# Designing a minibinder for 6-carboxy-5,6,7,8-tetrahydropterin synthase

The target was a bacterial 6-carboxy-5,6,7,8-tetrahydropterin synthase.

Target sequence: MAHRLASGASAKCATPHGHNEQVSVELEPKAPATLDGAKNMVAEFAAAKRRWHRWIDERVDHALQLGAEDPFLAVVRERFPEWNVMVTPGDPTTELLAVLFMAKCQAFLDAEGLPLRCRRVTLQETPTNAVVFEGDPREALPTGLDGWWWRADESIA

Starting binder sequence: DAEFFEVSLDDDDGDDVIEVVASVDGVEVEVEYNPDDGDNYIRFKRTDPKGNTFTYILRLPPDEKITEEEVLEMAEELLQ

The predicted pose of the binder on its target:
């Protein structure tokens, strides 16, 4: 099965490994599109792509990932307020991260008015292990759960 | 009450590809093992009743081989 990130529950797994080696997304039309989308939306697509890559590079890279209920979160916020912390709704497993990244990617697409859906997220966890999510984040996450993953901004908590 | 297991052998340009597909209670799983020297990987795919799919891809060391029985066992475990 997939390796999970250490949560601090055991000494062997206590060391945080909060890095994304590679994140890949695949997009598709939301519906049989009119073929004018690319002609009139090149700037919008470039903007969404730029915001996504910037968000990955500046906020997600080197982020420490902690579940919202992890006791260590309060310690980090009090003692190390300058640390870059991504807060996840549950243990930050590779599976959960893939779902959240799909939701975030979709938020950036929707903010530019693009008629595209993020249909697949691939997280290359290690050189030999990858996890791919295909589905609907609204169905994969608890109903009505709110968080940074629905917002088209730079937040990760 | 497990449904069908199918094992497919595809003799294509070398070693056989082993694939198991199974479903129980709307959960569908697929395990594919490709022992080709350049590919030597296992792909696990699990789709829930809502259609959400997780695929796990593991590249194995070149000298590690998986048997047909082992692939079937992985598929059974993934259904749980």
């Amino acid at each position: 099965m997939a390796h999970r990130l250490a949560s601090g529950a055991s000494a062997k797994c206590a060391t945080p490994h909060g890095h994304n080696e590679q994140v890949s997304v695949e997009l598709e039309p939301k519906a049989p599109a009119t073929l004018d989308g690319a002609k009139n939306m090149v700037a919008e697509f470039a903007a969404a792509k730029r915001r996504w890559h910037r968000w990955i590079d500046e906020r997600v890279d080197h982020a420490l990932q902690l579940g919202a209920e992890d006791p260590f979160l309060a310690v980090v916020r009090e003692r190390f307020p300058e640390w870059n912390v991504m807060v996840t709704p549950g243990d930050p497993t590779t599976e959960l991260l893939a779902v959240l990244f799909m939701a975030k990617c979709q938020a950036f697409l929707d903010a530019e008015g693009l008629p595209l859906r993020c249909r697949r997220v691939t997280l290359q966890e290690t050189p030999t292990n990858a996890v791919v999510f295909e589905g609907d984040p609204r169905e994969a996450l608890p109903t009505g759960l709110d968080g940074w993953w629905w917002r088209a901004d730079e937040s990760i908590a | 009450d497990a449904e069908f297991f199918e094992v497919s052998l595809d003799d294509d340009d070398g070693d056989d590809v082993i694939e198991v597909v199974a479903s129980v209670d709307g959960v569908e799983v697929e395990v594919e093992y490709n022992p080709d020297d350049g590919d030597n990987y296992i792909r696990f795919k699990r789709t829930d009743p809502k259609g959400n799919t997780f695929t796990y891809i593991l590249r194995l060391p070149p000298d590690e081989k998986i048997t047909e029985e082992e692939v079937l066992e992985m598929a059974e475990e993934l259904l749980q």

All structures and binding changes described here were computed for each variant, not measured.

## The start of the binder's fifth strand and its helix

For the N52A variant, predicted binding affinity fell sharply. Binder Asn52 had rested against target Phe133 and hydrogen-bonded to the backbone of target Asp136, but with alanine the binder could not be placed reliably. A methyl side chain cannot form hydrogen bonds, suggesting that the amide had anchored this end of the strand. The starting design was retained.

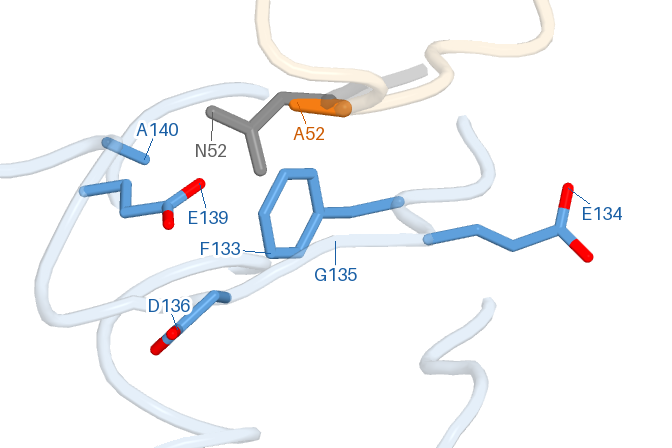
N52A laid onto the earlier pose near target Phe133, Asp136 and Glu139, with the old side chain gray, the new one orange and target residues blue. In every panel, a dashed line is a polar contact in that particular model; the text goes by what most predictions agree on, which may be fewer bonds.

With K50R, the modelled complex stayed about as strong as before. Lys50, in a binder loop, had only grazed target Glu139, whereas arginine lay against that residue and hydrogen-bonded to its backbone. The added contact brought no clear benefit, and the mutation was not kept.

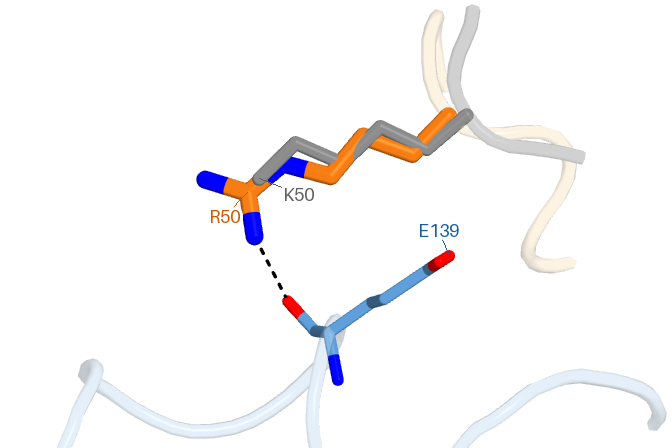
K50R beside target Glu139.

The interaction predicted for the E77D variant roughly matched that of the best design so far. Glu77, on the binder's helix, had brushed target Met1, and the shorter aspartate made no lasting contact. That touch appeared dispensable, and glutamate stayed.

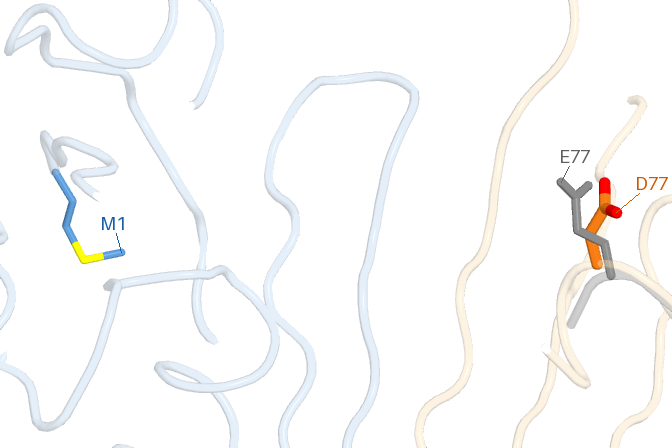
E77D with target Met1.

When L78Y was applied, binding was predicted to strengthen. Leu78, also on the helix, had leaned on target Met1, yet tyrosine had no persistent target contact. Along the binder's strand, Asn52 shifted from target Phe133 to Gly135, Thr53 gained a hydrogen bond to target Glu134, and Leu58 settled against target Thr128. The benefit may therefore have been indirect, through the seating of the strand. L78Y was carried forward.

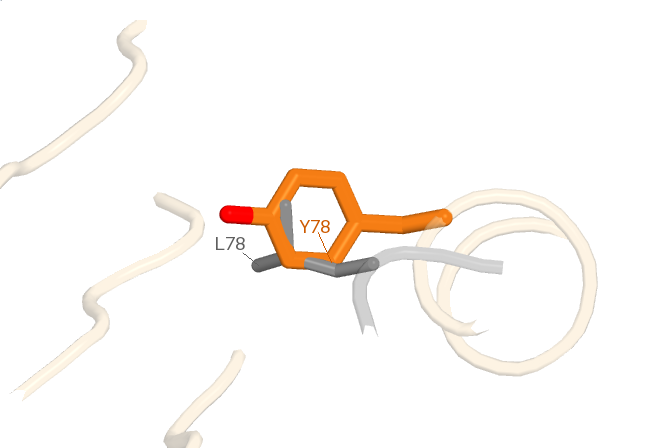
L78Y, with the old binder laid onto the new pose and no target residue close enough to draw.

## The middle of the strand

For the variant combining Y56W and I57T, computed affinity dropped steeply. Binder Tyr56 had hydrogen-bonded to target Glu95 and packed against it and Val131, while binder Ile57 had paired backbone to backbone with target Ala130. The variant had no dependable docking position. Tryptophan may have been too bulky, or threonine may have removed hydrophobic support from the strand, but the effects could not be separated. Both were discarded.

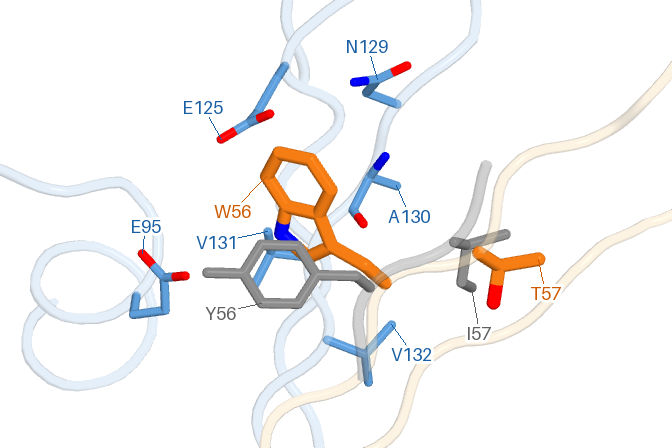
Y56W and I57T laid onto the earlier pose near target Glu95, Ala130 and Val131.

Owing to Y56R, the modelled complex strengthened. Like tyrosine, arginine packed against target Val131, but it also formed salt bridges with target Glu95 and Glu125 and a hydrogen bond to Asn129. Its long, positively charged side chain suited this acidic patch, which probably outweighed the loss of binder Thr53's extra hydrogen bond and Leu58's packing. This variant became the best design so far.

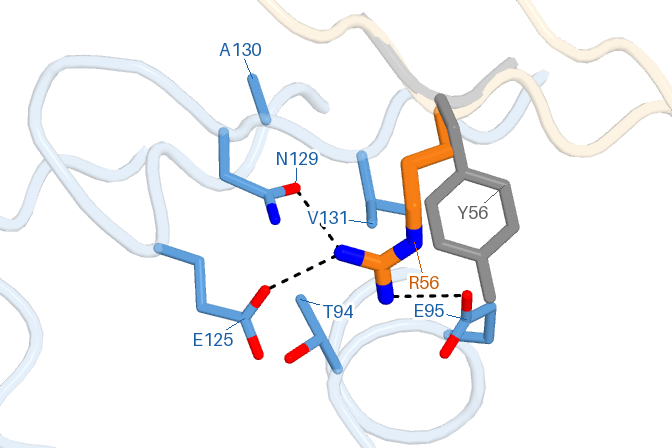
Y56R among target Glu95, Glu125, Asn129 and Val131.

## The strand's flanks and an outlying loop

The interaction predicted for the variant with N52Q and T55W was far weaker than that of the best design so far. Binder Asn52 had contacted target Gly135 and the Asp136 backbone, and binder Thr55 had paired with the backbone of target Val132. No convincing bound arrangement emerged for the variant. Glutamine's extra length could have misplaced the amide, or tryptophan could have crowded the paired strands. Neither mutation was tested alone, and neither was kept.

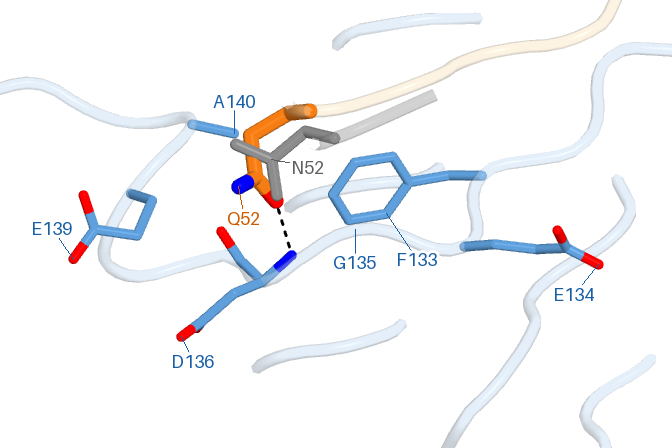
N52Q near target Phe133, Gly135 and Asp136.

When G51L was applied, binding was predicted to weaken. At the start of the binder's strand, glycine and leucine alike only skimmed target Glu134, and binder Asn52 regained contact with target Phe133. These contacts did not explain the decline. Glycine, which stayed, may have allowed a backbone shape that larger residues adopt less easily.

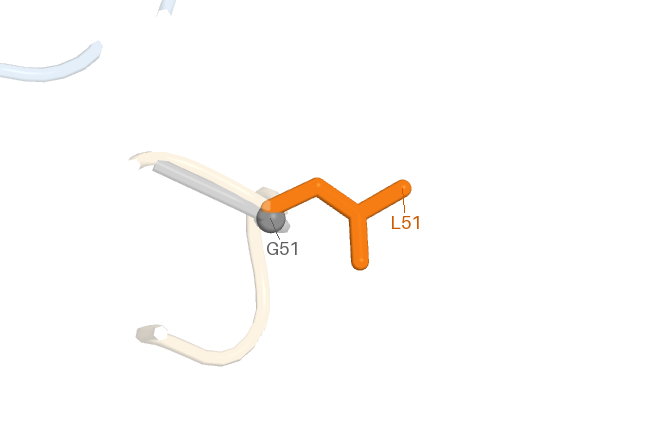
G51L, with no target residue close enough to draw.

For the E6Q variant, predicted affinity held about steady. Neither side chain at this binder loop position engaged the target, although binder Thr53 recovered its hydrogen bond to target Glu134. Removing the outlying charge seemed to matter little, and the mutation was left out.

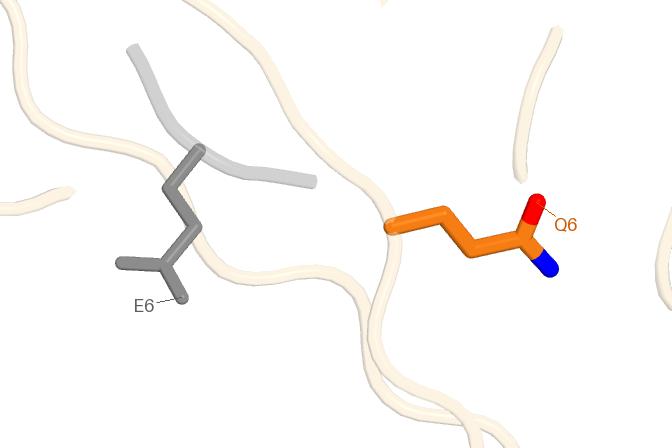
E6Q, with the old binder laid onto the new pose and no target residue near enough to show.

Owing to R59H, the modelled complex weakened. At the far end of the binder's strand, histidine preserved both the backbone hydrogen bond and the packing that arginine had made with target Thr128. The contacts offered no explanation, and Arg59 remained.

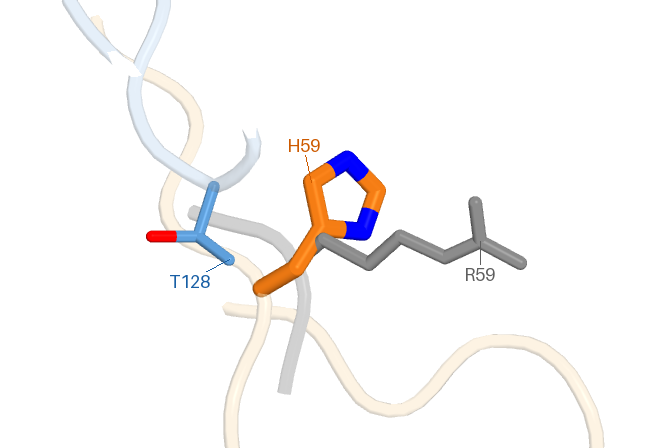
R59H beside target Thr128.

The variant carrying G51Y and T53R was predicted to lose much of the strength of the best design so far. Binder Tyr51 lacked even glycine's faint contact with target Glu134. Binder Arg53 kept threonine's backbone pairing with Glu134 and spread across target Phe133, Glu134 and Gly135, while binder Asn52 lost its packing on Gly135. The loss of glycine may have contributed, as G51L suggested, but arginine's share was unknown. The pair was rejected.

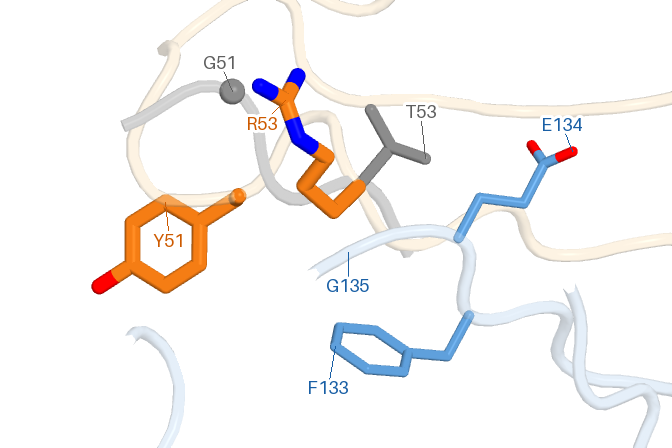
G51Y and T53R near target Phe133, Glu134 and Gly135.

## The face toward target Glu95

When R56E and I57T were applied together, binding was predicted to weaken greatly. Binder Glu56 still contacted target Asn129 and Val131, but the salt bridges were gone and its negative charge lay close to target Glu95. Binder Thr57 maintained the backbone pairing with target Ala130. Repulsion was a plausible cause, although I57T had now appeared in both heavily weakened variants at this site and could also have been responsible. Neither mutation was adopted.

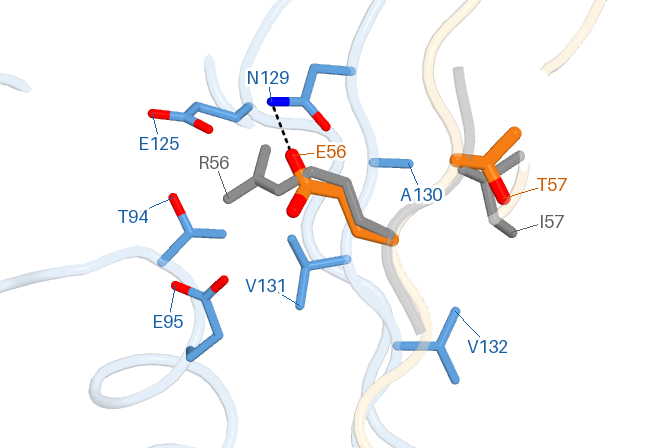
R56E and I57T near target Glu95, Glu125, Asn129, Ala130 and Val131.

For the variant with R43T and F54I, predicted affinity improved. Position 43, on the binder's fourth strand, had no sustained target contact before or after. Binder Phe54 had packed against target Glu95, Val99 and Phe133; isoleucine kept Glu95 and Phe133 but no longer reached Val99. Binder Leu58 also returned to target Thr128. Isoleucine is compact and favors strands, so it may have fitted better, but the gain could not be assigned to either mutation. Both were carried forward.

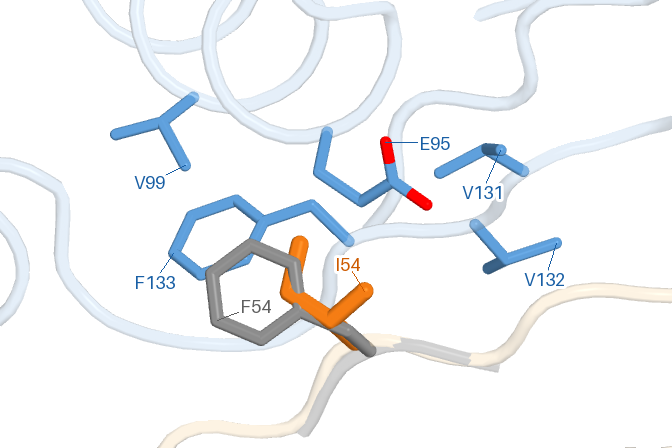
F54I near target Glu95, Val99 and Phe133.

## The edges at target Glu139 and Thr128

With K50H and R59D together, the modelled complex remained about as strong. Binder Lys50 by now lay against target Glu139, and histidine did the same. Binder Asp59 kept arginine's backbone bond and packing with target Thr128, while binder Asn52 picked up target Phe133. The interface was largely conserved, and the pair was not retained.

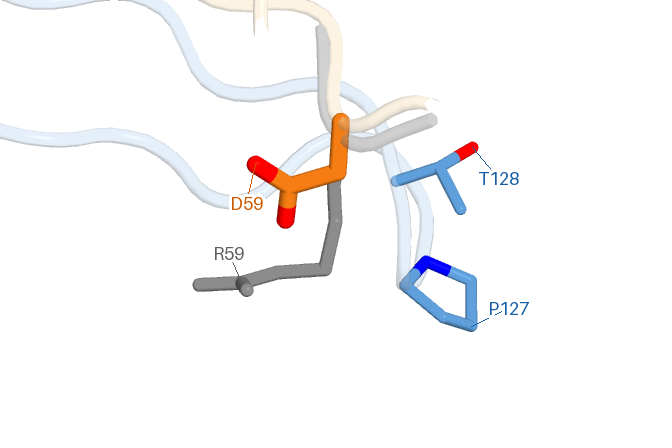
R59D beside target Pro127 and Thr128.

The interaction predicted for K50H alone kept roughly the strength of the best design so far. Histidine again took over lysine's packing against target Glu139, suggesting that this binder position did not need a full positive charge. Lysine stayed.

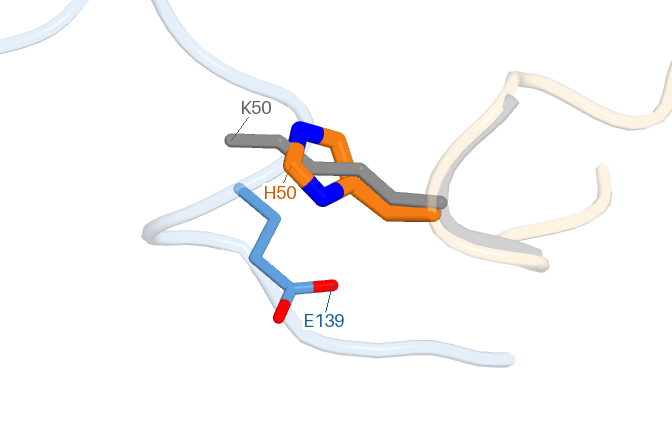
K50H beside target Glu139.

When G38D and K50H were applied, binding was predicted to persist essentially unchanged. Binder loop position 38 stayed clear of the target as either glycine or aspartate, and binder His50 still met target Glu139. The binder shifted its position and its Asn52 gained contact with target Phe133, without evident advantage. Both mutations were set aside.

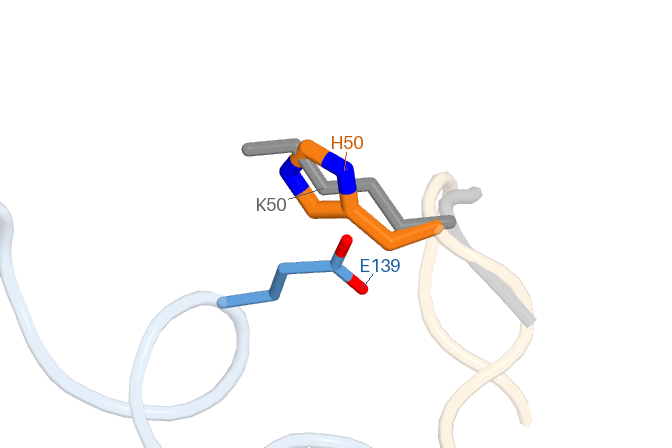
K50H with target Glu139.

For the R59D variant, computed affinity was about the same. Aspartate preserved the backbone bond and packing with target Thr128, so the binder apparently tolerated charge reversal here. The mutation was not taken up.

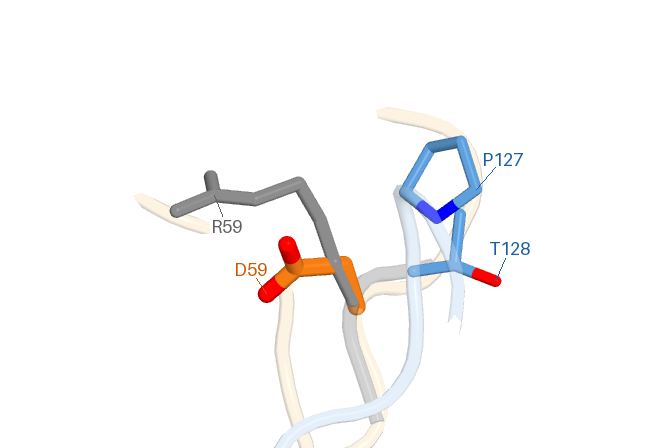
R59D near target Pro127 and Thr128.

Owing to R59E, the modelled complex weakened. Glutamate also held the backbone bond and packing with target Thr128, but neighboring binder Leu58 lost contact with that residue. Since aspartate had been tolerated, negative charge alone was an unlikely cause. The lost packing may have mattered, although histidine had lowered predicted binding without it being lost. Arginine was retained.

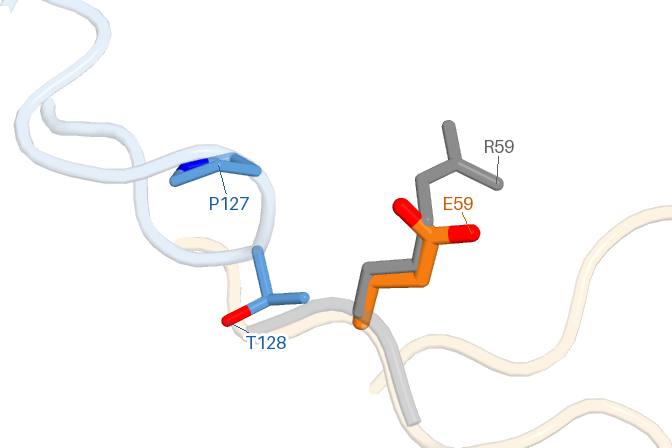
R59E near target Pro127 and Thr128.

## What the target wants from a binder

The best design overall carried R43T, F54I, Y56R and L78Y. It had a confidently modelled interface and was predicted to bind far better than the starting design.

Final binder sequence: DAEFFEVSLDDDDGDDVIEVVASVDGVEVEVEYNPDDGDNYITFKRTDPKGNTITRILRLPPDEKITEEEVLEMAEEYLQ

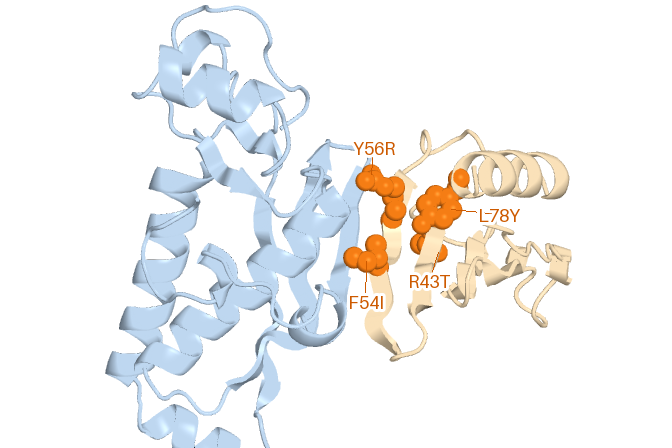
The whole final complex, with the target pale blue, the binder pale orange and side chains that differ from the start shown as orange spheres.

The predictions favored a binder strand paired with the target's own, with the backbones of binder Thr53, Thr55, Ile57 and Arg59 bonded to target Glu134, Val132, Ala130 and Thr128, respectively. On that framework, they favored arginine at binder position 56, reaching target Glu95 and Glu125, and asparagine at 52, bonded in the final design to target Glu139 and the Asp136 backbone. A hydrophobic residue at 54 covered target Phe133, with isoleucine favored in combination with Thr43. Binder Leu58 packed against target Thr128, and Tyr78 appeared to help indirectly.

Binder position 50 accepted lysine, arginine or histidine, while 59 accepted arginine or aspartate. The predictions argued against histidine or glutamate at 59, alanine at 52 and a large residue in place of Gly51. Gln52, Arg53, Trp55, Trp56, Glu56 and Thr57 in the binder also warranted caution, although each was seen only in paired mutations. Extra contacts alone did not reliably improve predicted binding; the most readily explained gain came from matching a side chain's charge and reach to the target's acidic patch.